This site on the Atu4866 domain-containing protein from Actinoplanes posed a mixed chemical problem. Its strands and loops carry arginines and lysines among leucines, valines and a few aspartates, so a binder had to accommodate charged and nonpolar groups side by side. The binder was a nanobody, and both chains are numbered sequentially here, with no antibody numbering scheme. Every structure and binding outcome was computed, and none rests on a measured affinity.

Target sequence: MRFHRHVDTTDLDAAGVPVGPWLSADGTVRLDIKTDGTYVGKVLGRKRPARGTYHLEDGVLTLDDDSGLHTPVTVRGDALEMAGHRLGRVAL

Starting nanobody: QVQLVESGGGLVQPGGSLRLSCVDSRSSFDDVTRNWYRQAPGKERELVAALFSSGLAMYADSVKGRFTISRDNAKNTVYLQMRDLKPEDTAVYYCNLFIFDDDEEDPWGQGTQVTVSS

Structure prediction before any mutation:
């Protein structure tokens, strides 16, 4: 079990979910993880957002797209890693 | 169709200021991130500033403290106030909307040239 006393606790809700908006450094990928158990994701230049629910199991966050696709998300301190993208929290 | 029109570019000396404007007509969307990108000759396009619908702003490290993004909702206009301009800020500046929760294409402006030269 890893202990991140400050950054991980402030970036997550009580269940360990990284709620809030996240953006890649080049501004092309955005992911909103919502407190109601849903998410929205979009890539710049694509017309359709991805939508669905999420679940957290054994420390792994999984996005369950409405199409049936499942995408794992790794929380690494102040960043998320998802589908080859690294996303930073939008909190400035 | 919505078109983005940038203005305010020009030739300035180092240390000078410019304010770029971008007229956007997407005020009816619930969630839009308004962005300024730039592209210098021979370089890849880079994000300069982003303004979220919440009012939060993000900046590239190279412009923090010198550039400010803002919006005038009554005029449907997003601004990039550039101060203390440097030769390395020379680029074509592009305005862009990232329309997050709608099935719309993300529009780009055609660009405005900023040249910083002594």
């Amino acid at each position: 079990m890893r202990f991140h006393r400050h950054v991980d606790t402030t970036d997550l809700d009580a269940a360990g979910v990284p709620v809030g908006p996240w953006l890649s450094a080049d501004g092309t990928v955005r992911l909103d993880i919502k407190t109601d158990g849903t998410y929205v994701g979009k890539v710049l230049g694509r017309k359709r957002p991805a939508r669905g629910t999420y679940h957290l199991e054994d420390g792994v966050l999984t996005l369950d797209d409405d199409s049936g696709l499942h995408t794992p998300v790794t929380v690494r301190g102040d960043a998320l890693e998802m589908a080859g993208h690294r996303l930073g929290r939008v909190a400035l | 169709q919505v078109q983005l029109v940038e203005s305010g570019g020009g030739l300035v000396q180092p240390g000078g200021s410019l304010r770029l404007s971008c007229v956007d007509s997407r005020s009816s969307f619930d969630d839009v991130t308004r962005n300024w990108y730039r592209q210098a000759p021979g370089k890849e396009r880079e994000l300069v500033a982003a303004l979220f619908s919440s009012g939060l702003a993000m900046y590239a490290d190279s412009v923090k403290g010198r550039f400010t993004i803002s919006r005038d909702n009554a005029k449907n206009t997003v601004y990039l106030q550039m101060r203390d301009l440097k030769p390395e800020d020379t680029a074509v500046y592009y305005c862009n909307l990232f329309i997050f929760d709608d099935d719309e294409e993300d529009p780009w402006g055609q660009g405005t040239q900023v040249t910083v030269s002594s």

In the starting model, the nanobody's CDR1 made polar contacts with target Arg30, CDR2 rested against target Leu23, Arg30 and Val90, and CDR3 lay across target Lys42 and Leu44. Framework residues reached target Asp26 and Leu44. Each trial made one substitution in the parent, the best design up to that point.

## Trial 1: Phe100 in CDR3

For this binder, p.Phe100Trp was predicted to hinder binding severely. Phe100 had lain against target Arg30, Asp32, Val40, Gly41 and Lys42, whereas the tryptophan variant could not be placed reliably on the target. The larger indole may have been a poor fit between the long basic side chains, though there was no trustworthy structure to confirm that.

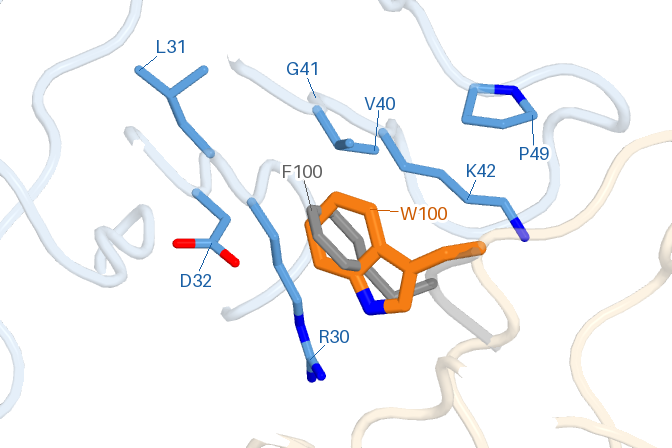
The p.Phe100Trp site near target Arg30, Asp32, Val40 and Lys42, with the old side chain gray, the new one orange and target residues blue. These views use one predicted model apiece and draw its polar contacts as dashes; only those that persist from model to model count as bonds in the text.

## Trial 2: Phe98 in CDR3

With p.Phe98Met installed, the nanobody was predicted to be a far superior binder. Methionine kept the phenylalanine's contacts with target Thr28, Arg30, Lys42 and Leu44, giving up only Val43. Further along the loop, binder Phe100 left target Asp32, met Pro49 and made a backbone hydrogen bond to Arg51, while binder Asp102 gained a salt bridge to target Arg48. I inferred that a slim, flexible side chain let CDR3 settle better than a rigid ring did. This variant became the parent.

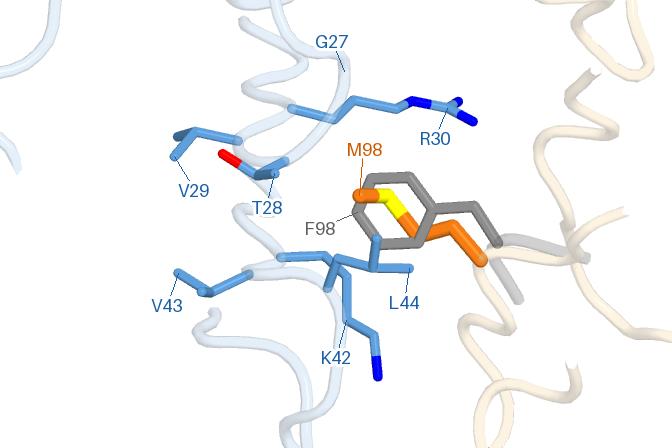
The p.Phe98Met site with target Thr28, Arg30, Lys42, Val43 and Leu44.

## Trial 3: Phe52 in CDR2

When p.Phe52Tyr was modelled, it came out far behind the parent. Phe52 had sat against target Pro21, Leu23, Arg30 and Val90. Tyrosine lost Leu23, and the salt bridge from binder Asp102 to target Arg48 also disappeared. The added hydroxyl probably suited this largely nonpolar patch poorly and displaced the ring.

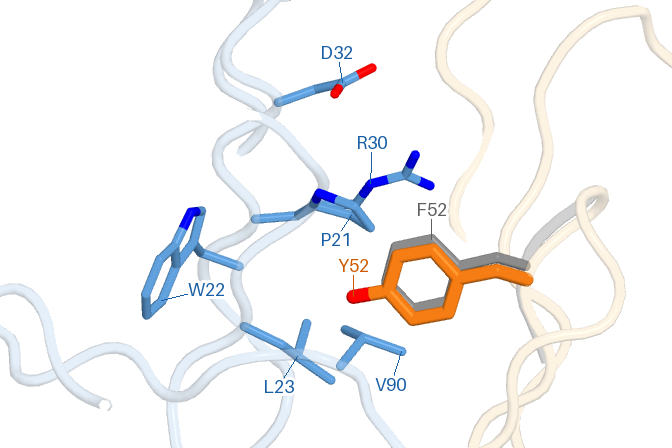
The p.Phe52Tyr site with target Pro21, Leu23, Arg30 and Val90.

## Trial 4: Ser53 in CDR2

For this binder, p.Ser53Asn was predicted to help binding. Neither serine nor asparagine made a persistent contact with the target, and the only gain was between binder Asn96 and target Leu44. An indirect effect on loop conformation was possible, but the contacts did not establish a cause. Asn53 joined Met98 in the new parent.

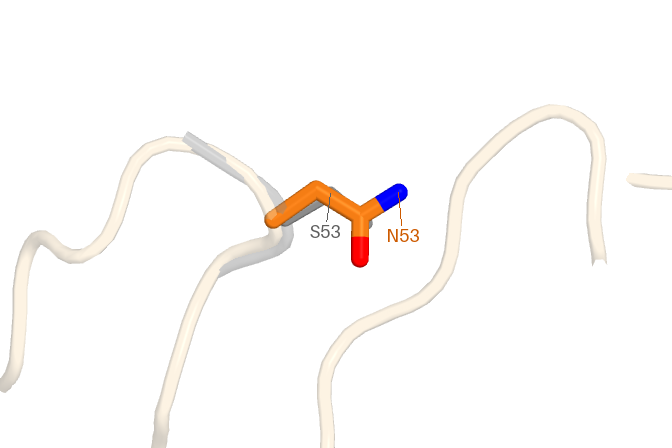
The p.Ser53Asn site, with no target residue near enough to be drawn.

## Trial 5: Asp30 in CDR1

With p.Asp30Ser installed, the nanobody was predicted to be a roughly equivalent binder. Position 30 had no lasting contact with the target before or after, although binder Asp102 picked up some packing against target Arg48. This unpaired carboxylate apparently contributed little, even facing a basic site. The parent kept Asp30.

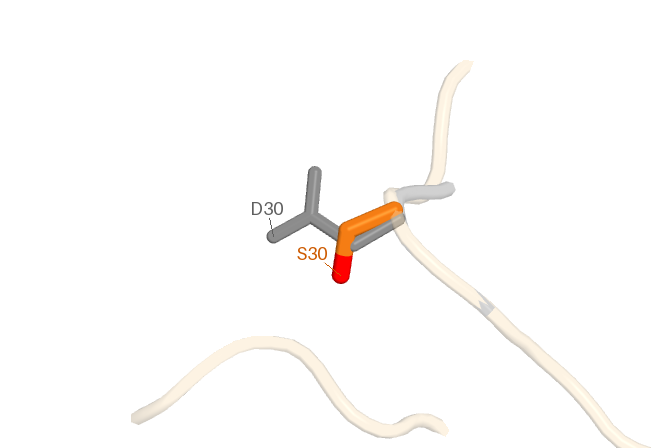
The p.Asp30Ser site, with no target residue within drawing range.

## Trial 6: Met98 in CDR3

When p.Met98Trp was modelled, it fell far behind the parent. Methionine had fitted among target Thr28, Arg30, Lys42 and Leu44, but tryptophan yielded no dependable model of the complex. Together with the earlier phenylalanine, this suggested a space poorly suited to bulky, rigid rings.

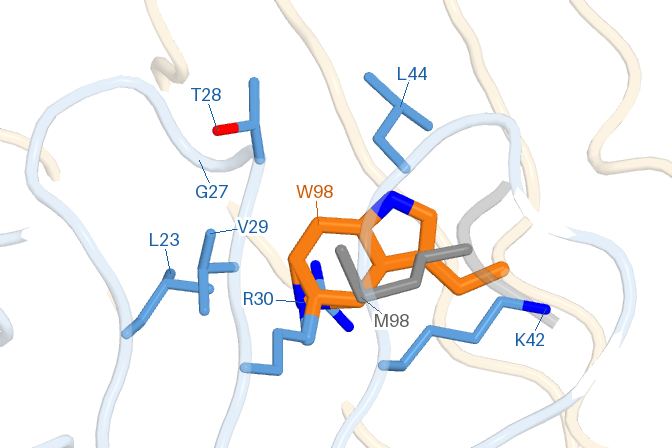
The p.Met98Trp site with target Thr28, Arg30, Lys42 and Leu44.

## Trial 7: Asp102 in CDR3

For this binder, p.Asp102Ser was predicted to weaken binding greatly. In the current parent, Asp102 formed salt bridges with target Arg48 and Arg51, whereas serine only grazed Lys47. Binder Asp103 gained packing against target Arg48 but lost its backbone hydrogen bond to Lys47. Binder Phe100 also left target Pro49, and binder Asn96 left target Leu44. The carboxylate seemed to anchor this whole stretch of CDR3.

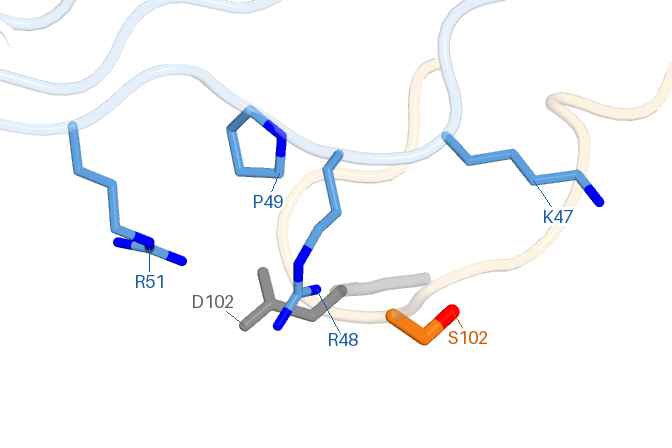
The p.Asp102Ser site with target Lys47, Arg48, Pro49 and Arg51.

## Trial 8: Asp103 in CDR3

With p.Asp103Ser installed, the nanobody was predicted to be a far inferior binder. Asp103 had made a salt bridge to target Arg48 and a backbone-to-backbone hydrogen bond with Lys47; serine held neither. Binder Asp102 packed against target Arg48 but lost its bridge to Arg51, and binder Asn96 lost target Leu44. Since serine has the same backbone groups, the charged side chain had probably been holding them in position.

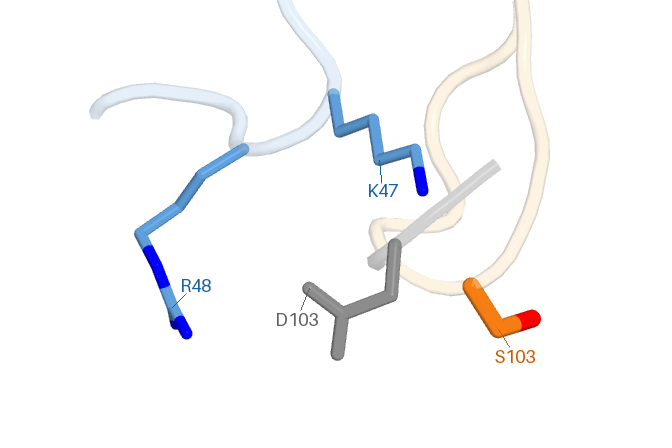
The p.Asp103Ser site with target Lys47 and Arg48.

## Trial 9: Asp106 in CDR3

When p.Asp106Trp was modelled, it finished far behind the parent, with no convincing bound arrangement. Asp106 had paired with target Lys42, packed against Leu44 and Gly45, and hydrogen-bonded to the Gly45 backbone. A compact carboxylate suited that combination of lysine and exposed backbone. Tryptophan removed the charge and added bulk at once, so either could have been responsible.

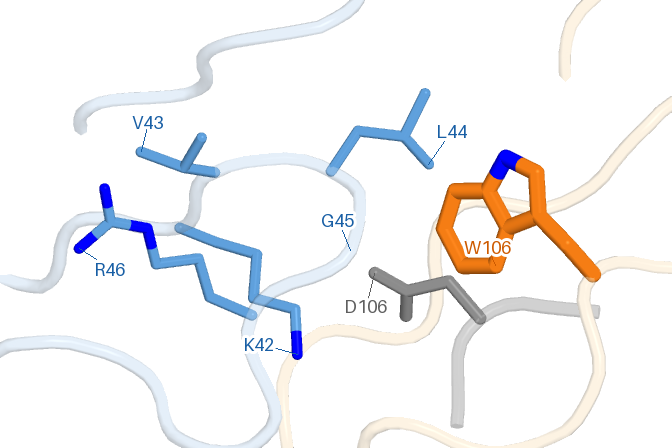
The p.Asp106Trp site with target Lys42, Leu44, Gly45 and Arg46.

## Trial 10: Asp31 in CDR1

For this binder, p.Asp31Ile was predicted to impair binding severely. Asp31 had formed a salt bridge with target Arg30 while lying near the like charge of target Asp32. Isoleucine would have removed both interactions, and the variant had no reliable position on the target. The attraction to arginine may have outweighed the repulsion, or a branched hydrophobe may have been unwelcome beside those charges.

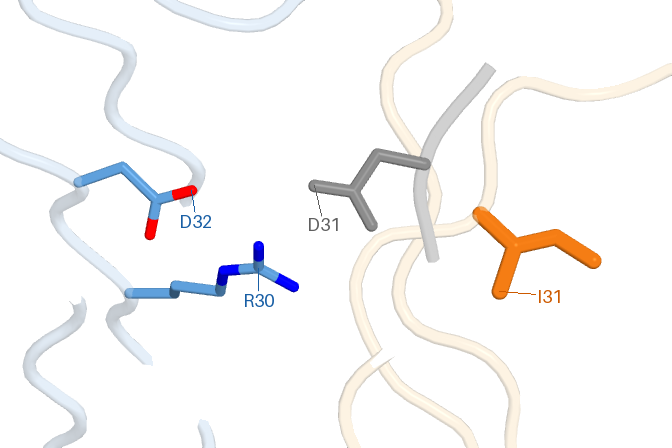
The p.Asp31Ile variant laid onto the parent's pose, with target Arg30 and Asp32.

## Trial 11: Val32 in CDR1

With p.Val32Trp installed, the nanobody was predicted to bind far less well. Valine had only brushed target Arg30. Tryptophan made a backbone hydrogen bond to it and packed against target Arg30, Asp32, Val40, Gly41 and Lys42, while binder Asn96 lost target Leu44 and binder Asp106 lost its packing on target Gly45. The indole covered much of the surface used by binder Phe100, so it may have crowded CDR3. More contact at one residue did not mean a better predicted interface.

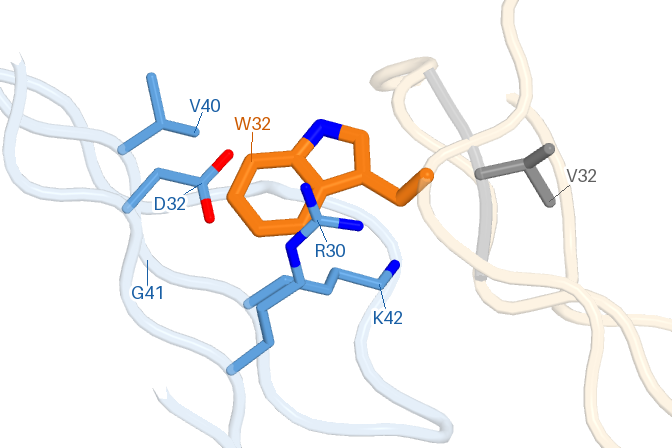
The p.Val32Trp site with target Arg30, Asp32, Val40, Gly41 and Lys42.

## Trial 12: Phe100 in CDR3

When p.Phe100His was modelled, it came out far below the parent. Histidine kept the packing on target Arg30 and Lys42 and the backbone hydrogen bond to Arg51, and added a hydrogen bond to Arg30. However, it lost target Val40 and Pro49, while binder Met98 lost target Arg30 and binder Asn96 lost target Leu44. Taken with the tryptophan result, this suggested that the position needed both the size and the nonpolar character of a phenyl ring.

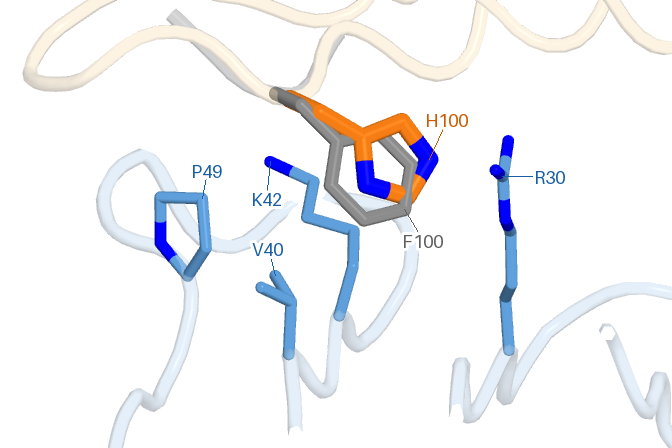
The p.Phe100His site with target Arg30, Val40, Lys42 and Pro49.

## Trial 13: Gly55 in CDR2

For this binder, p.Gly55Phe was predicted to be highly detrimental to binding. Glycine had scarcely reached target Leu92, and phenylalanine instead met target Phe3, near the amino terminus. Binder Asp102 lost its salt bridge to target Arg48, and binder Asn96 lost target Leu44. Glycine permits backbone angles that other residues resist, so the substitution may have distorted CDR2 or shifted the nanobody.

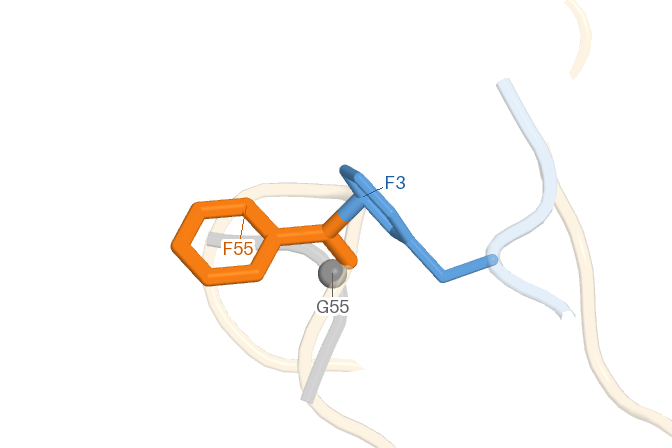
The p.Gly55Phe site with target Phe3, showing the parent laid onto the variant's pose.

## Trial 14: Thr33 in CDR1

With p.Thr33Val installed, the nanobody was predicted to be a much poorer binder. Threonine had hydrogen-bonded to target Arg30, whereas valine merely packed against it, and binder Asn96 again lost target Leu44. Because valine is nearly the same shape, with a methyl replacing the hydroxyl, the missing hydrogen bond was the likeliest explanation.

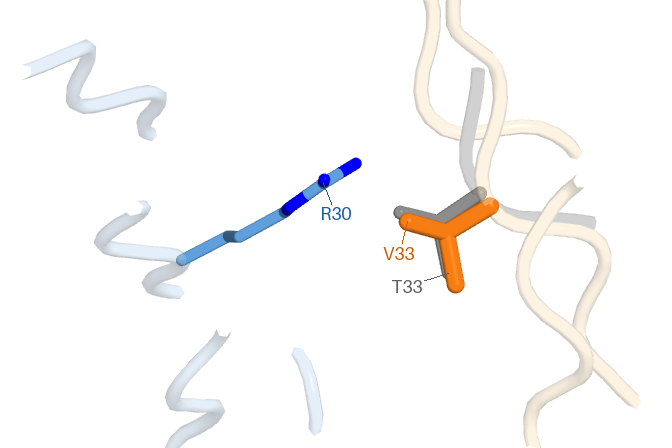
The p.Thr33Val site with target Arg30.

## Trial 15: Asp102 in CDR3

When p.Asp102Gln was modelled, it trailed the parent by a wide margin. The salt bridges to target Arg48 and Arg51 gave way to glancing contacts with Lys47, Pro49 and Arg51. Binder Phe100 exchanged target Pro49 for Asp32 and Gly41, and binder Asp101 gained a backbone hydrogen bond to target Arg51. Binder Asp103 lost its backbone bond to target Lys47, and binder Asn96 lost target Leu44. As with serine, neutral polarity seemed unable to replace the charge.

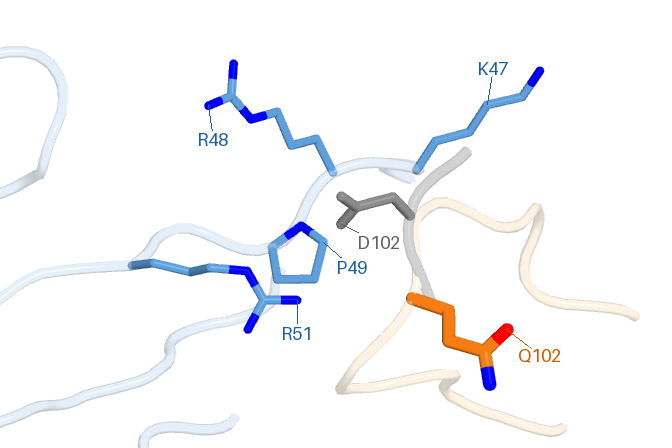
The p.Asp102Gln site with target Lys47, Arg48, Pro49 and Arg51.

## Trial 16: Met98 in CDR3

For this binder, p.Met98Tyr was predicted to hinder binding greatly. Where methionine had nestled among target Thr28, Arg30, Lys42 and Leu44, tyrosine gave no credible complex. Phenylalanine, tryptophan and tyrosine had now all fared much worse than methionine, which pointed to a preference for a narrow, adaptable chain.

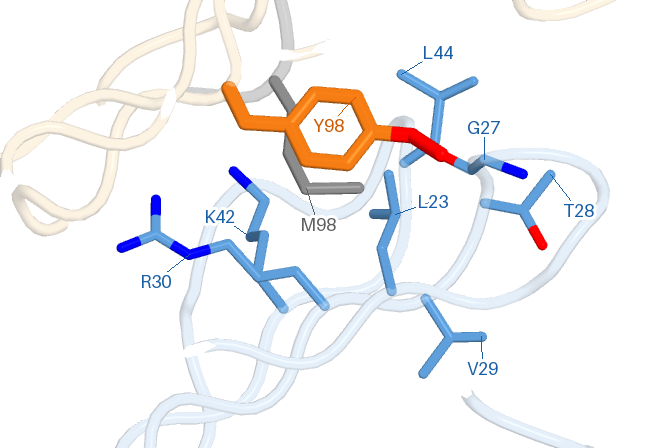
The p.Met98Tyr site with target Thr28, Arg30, Lys42 and Leu44.

## What the predictions favored

The best design was the parent from trial 4, carrying p.Phe98Met and p.Ser53Asn. Its interface was modelled with confidence, and it was predicted to bind far better than the starting nanobody.

Final nanobody: QVQLVESGGGLVQPGGSLRLSCVDSRSSFDDVTRNWYRQAPGKERELVAALFNSGLAMYADSVKGRFTISRDNAKNTVYLQMRDLKPEDTAVYYCNLMIFDDDEEDPWGQGTQVTVSS

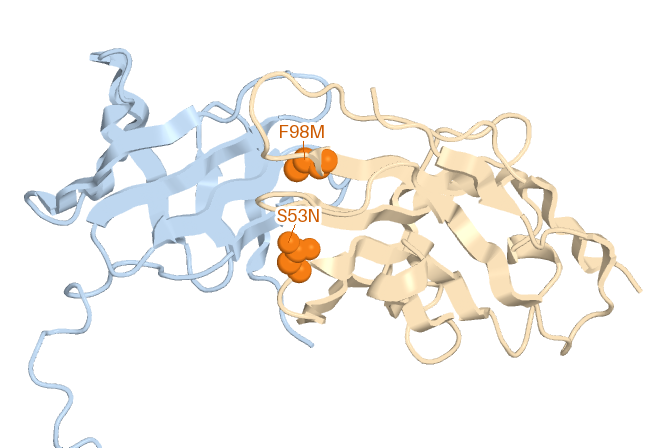
The whole final complex, with the target pale blue, the binder pale orange and the side chains that differ from the start as orange spheres.

The predictions favored carboxylates placed directly against the target's basic residues: binder Asp31 at Arg30, Asp102 at Arg48 and Arg51, Asp103 at Arg48, and Asp106 at Lys42. They also favored the hydroxyl of binder Thr33 at target Arg30. The unpaired charge of binder Asp30 appeared dispensable, and Asn53 was preferred to serine for reasons the contacts left open.

Among these polar interactions, the models called for closely fitted nonpolar side chains: flexible methionine at binder position 98, phenylalanine at 100 against target Val40 and Pro49, and phenylalanine at 52 against target Leu23 and Val90. They argued against neutralizing those paired aspartates, putting rings at binder positions 32, 55, 98 or 106, and replacing either phenylalanine with a larger or more polar ring.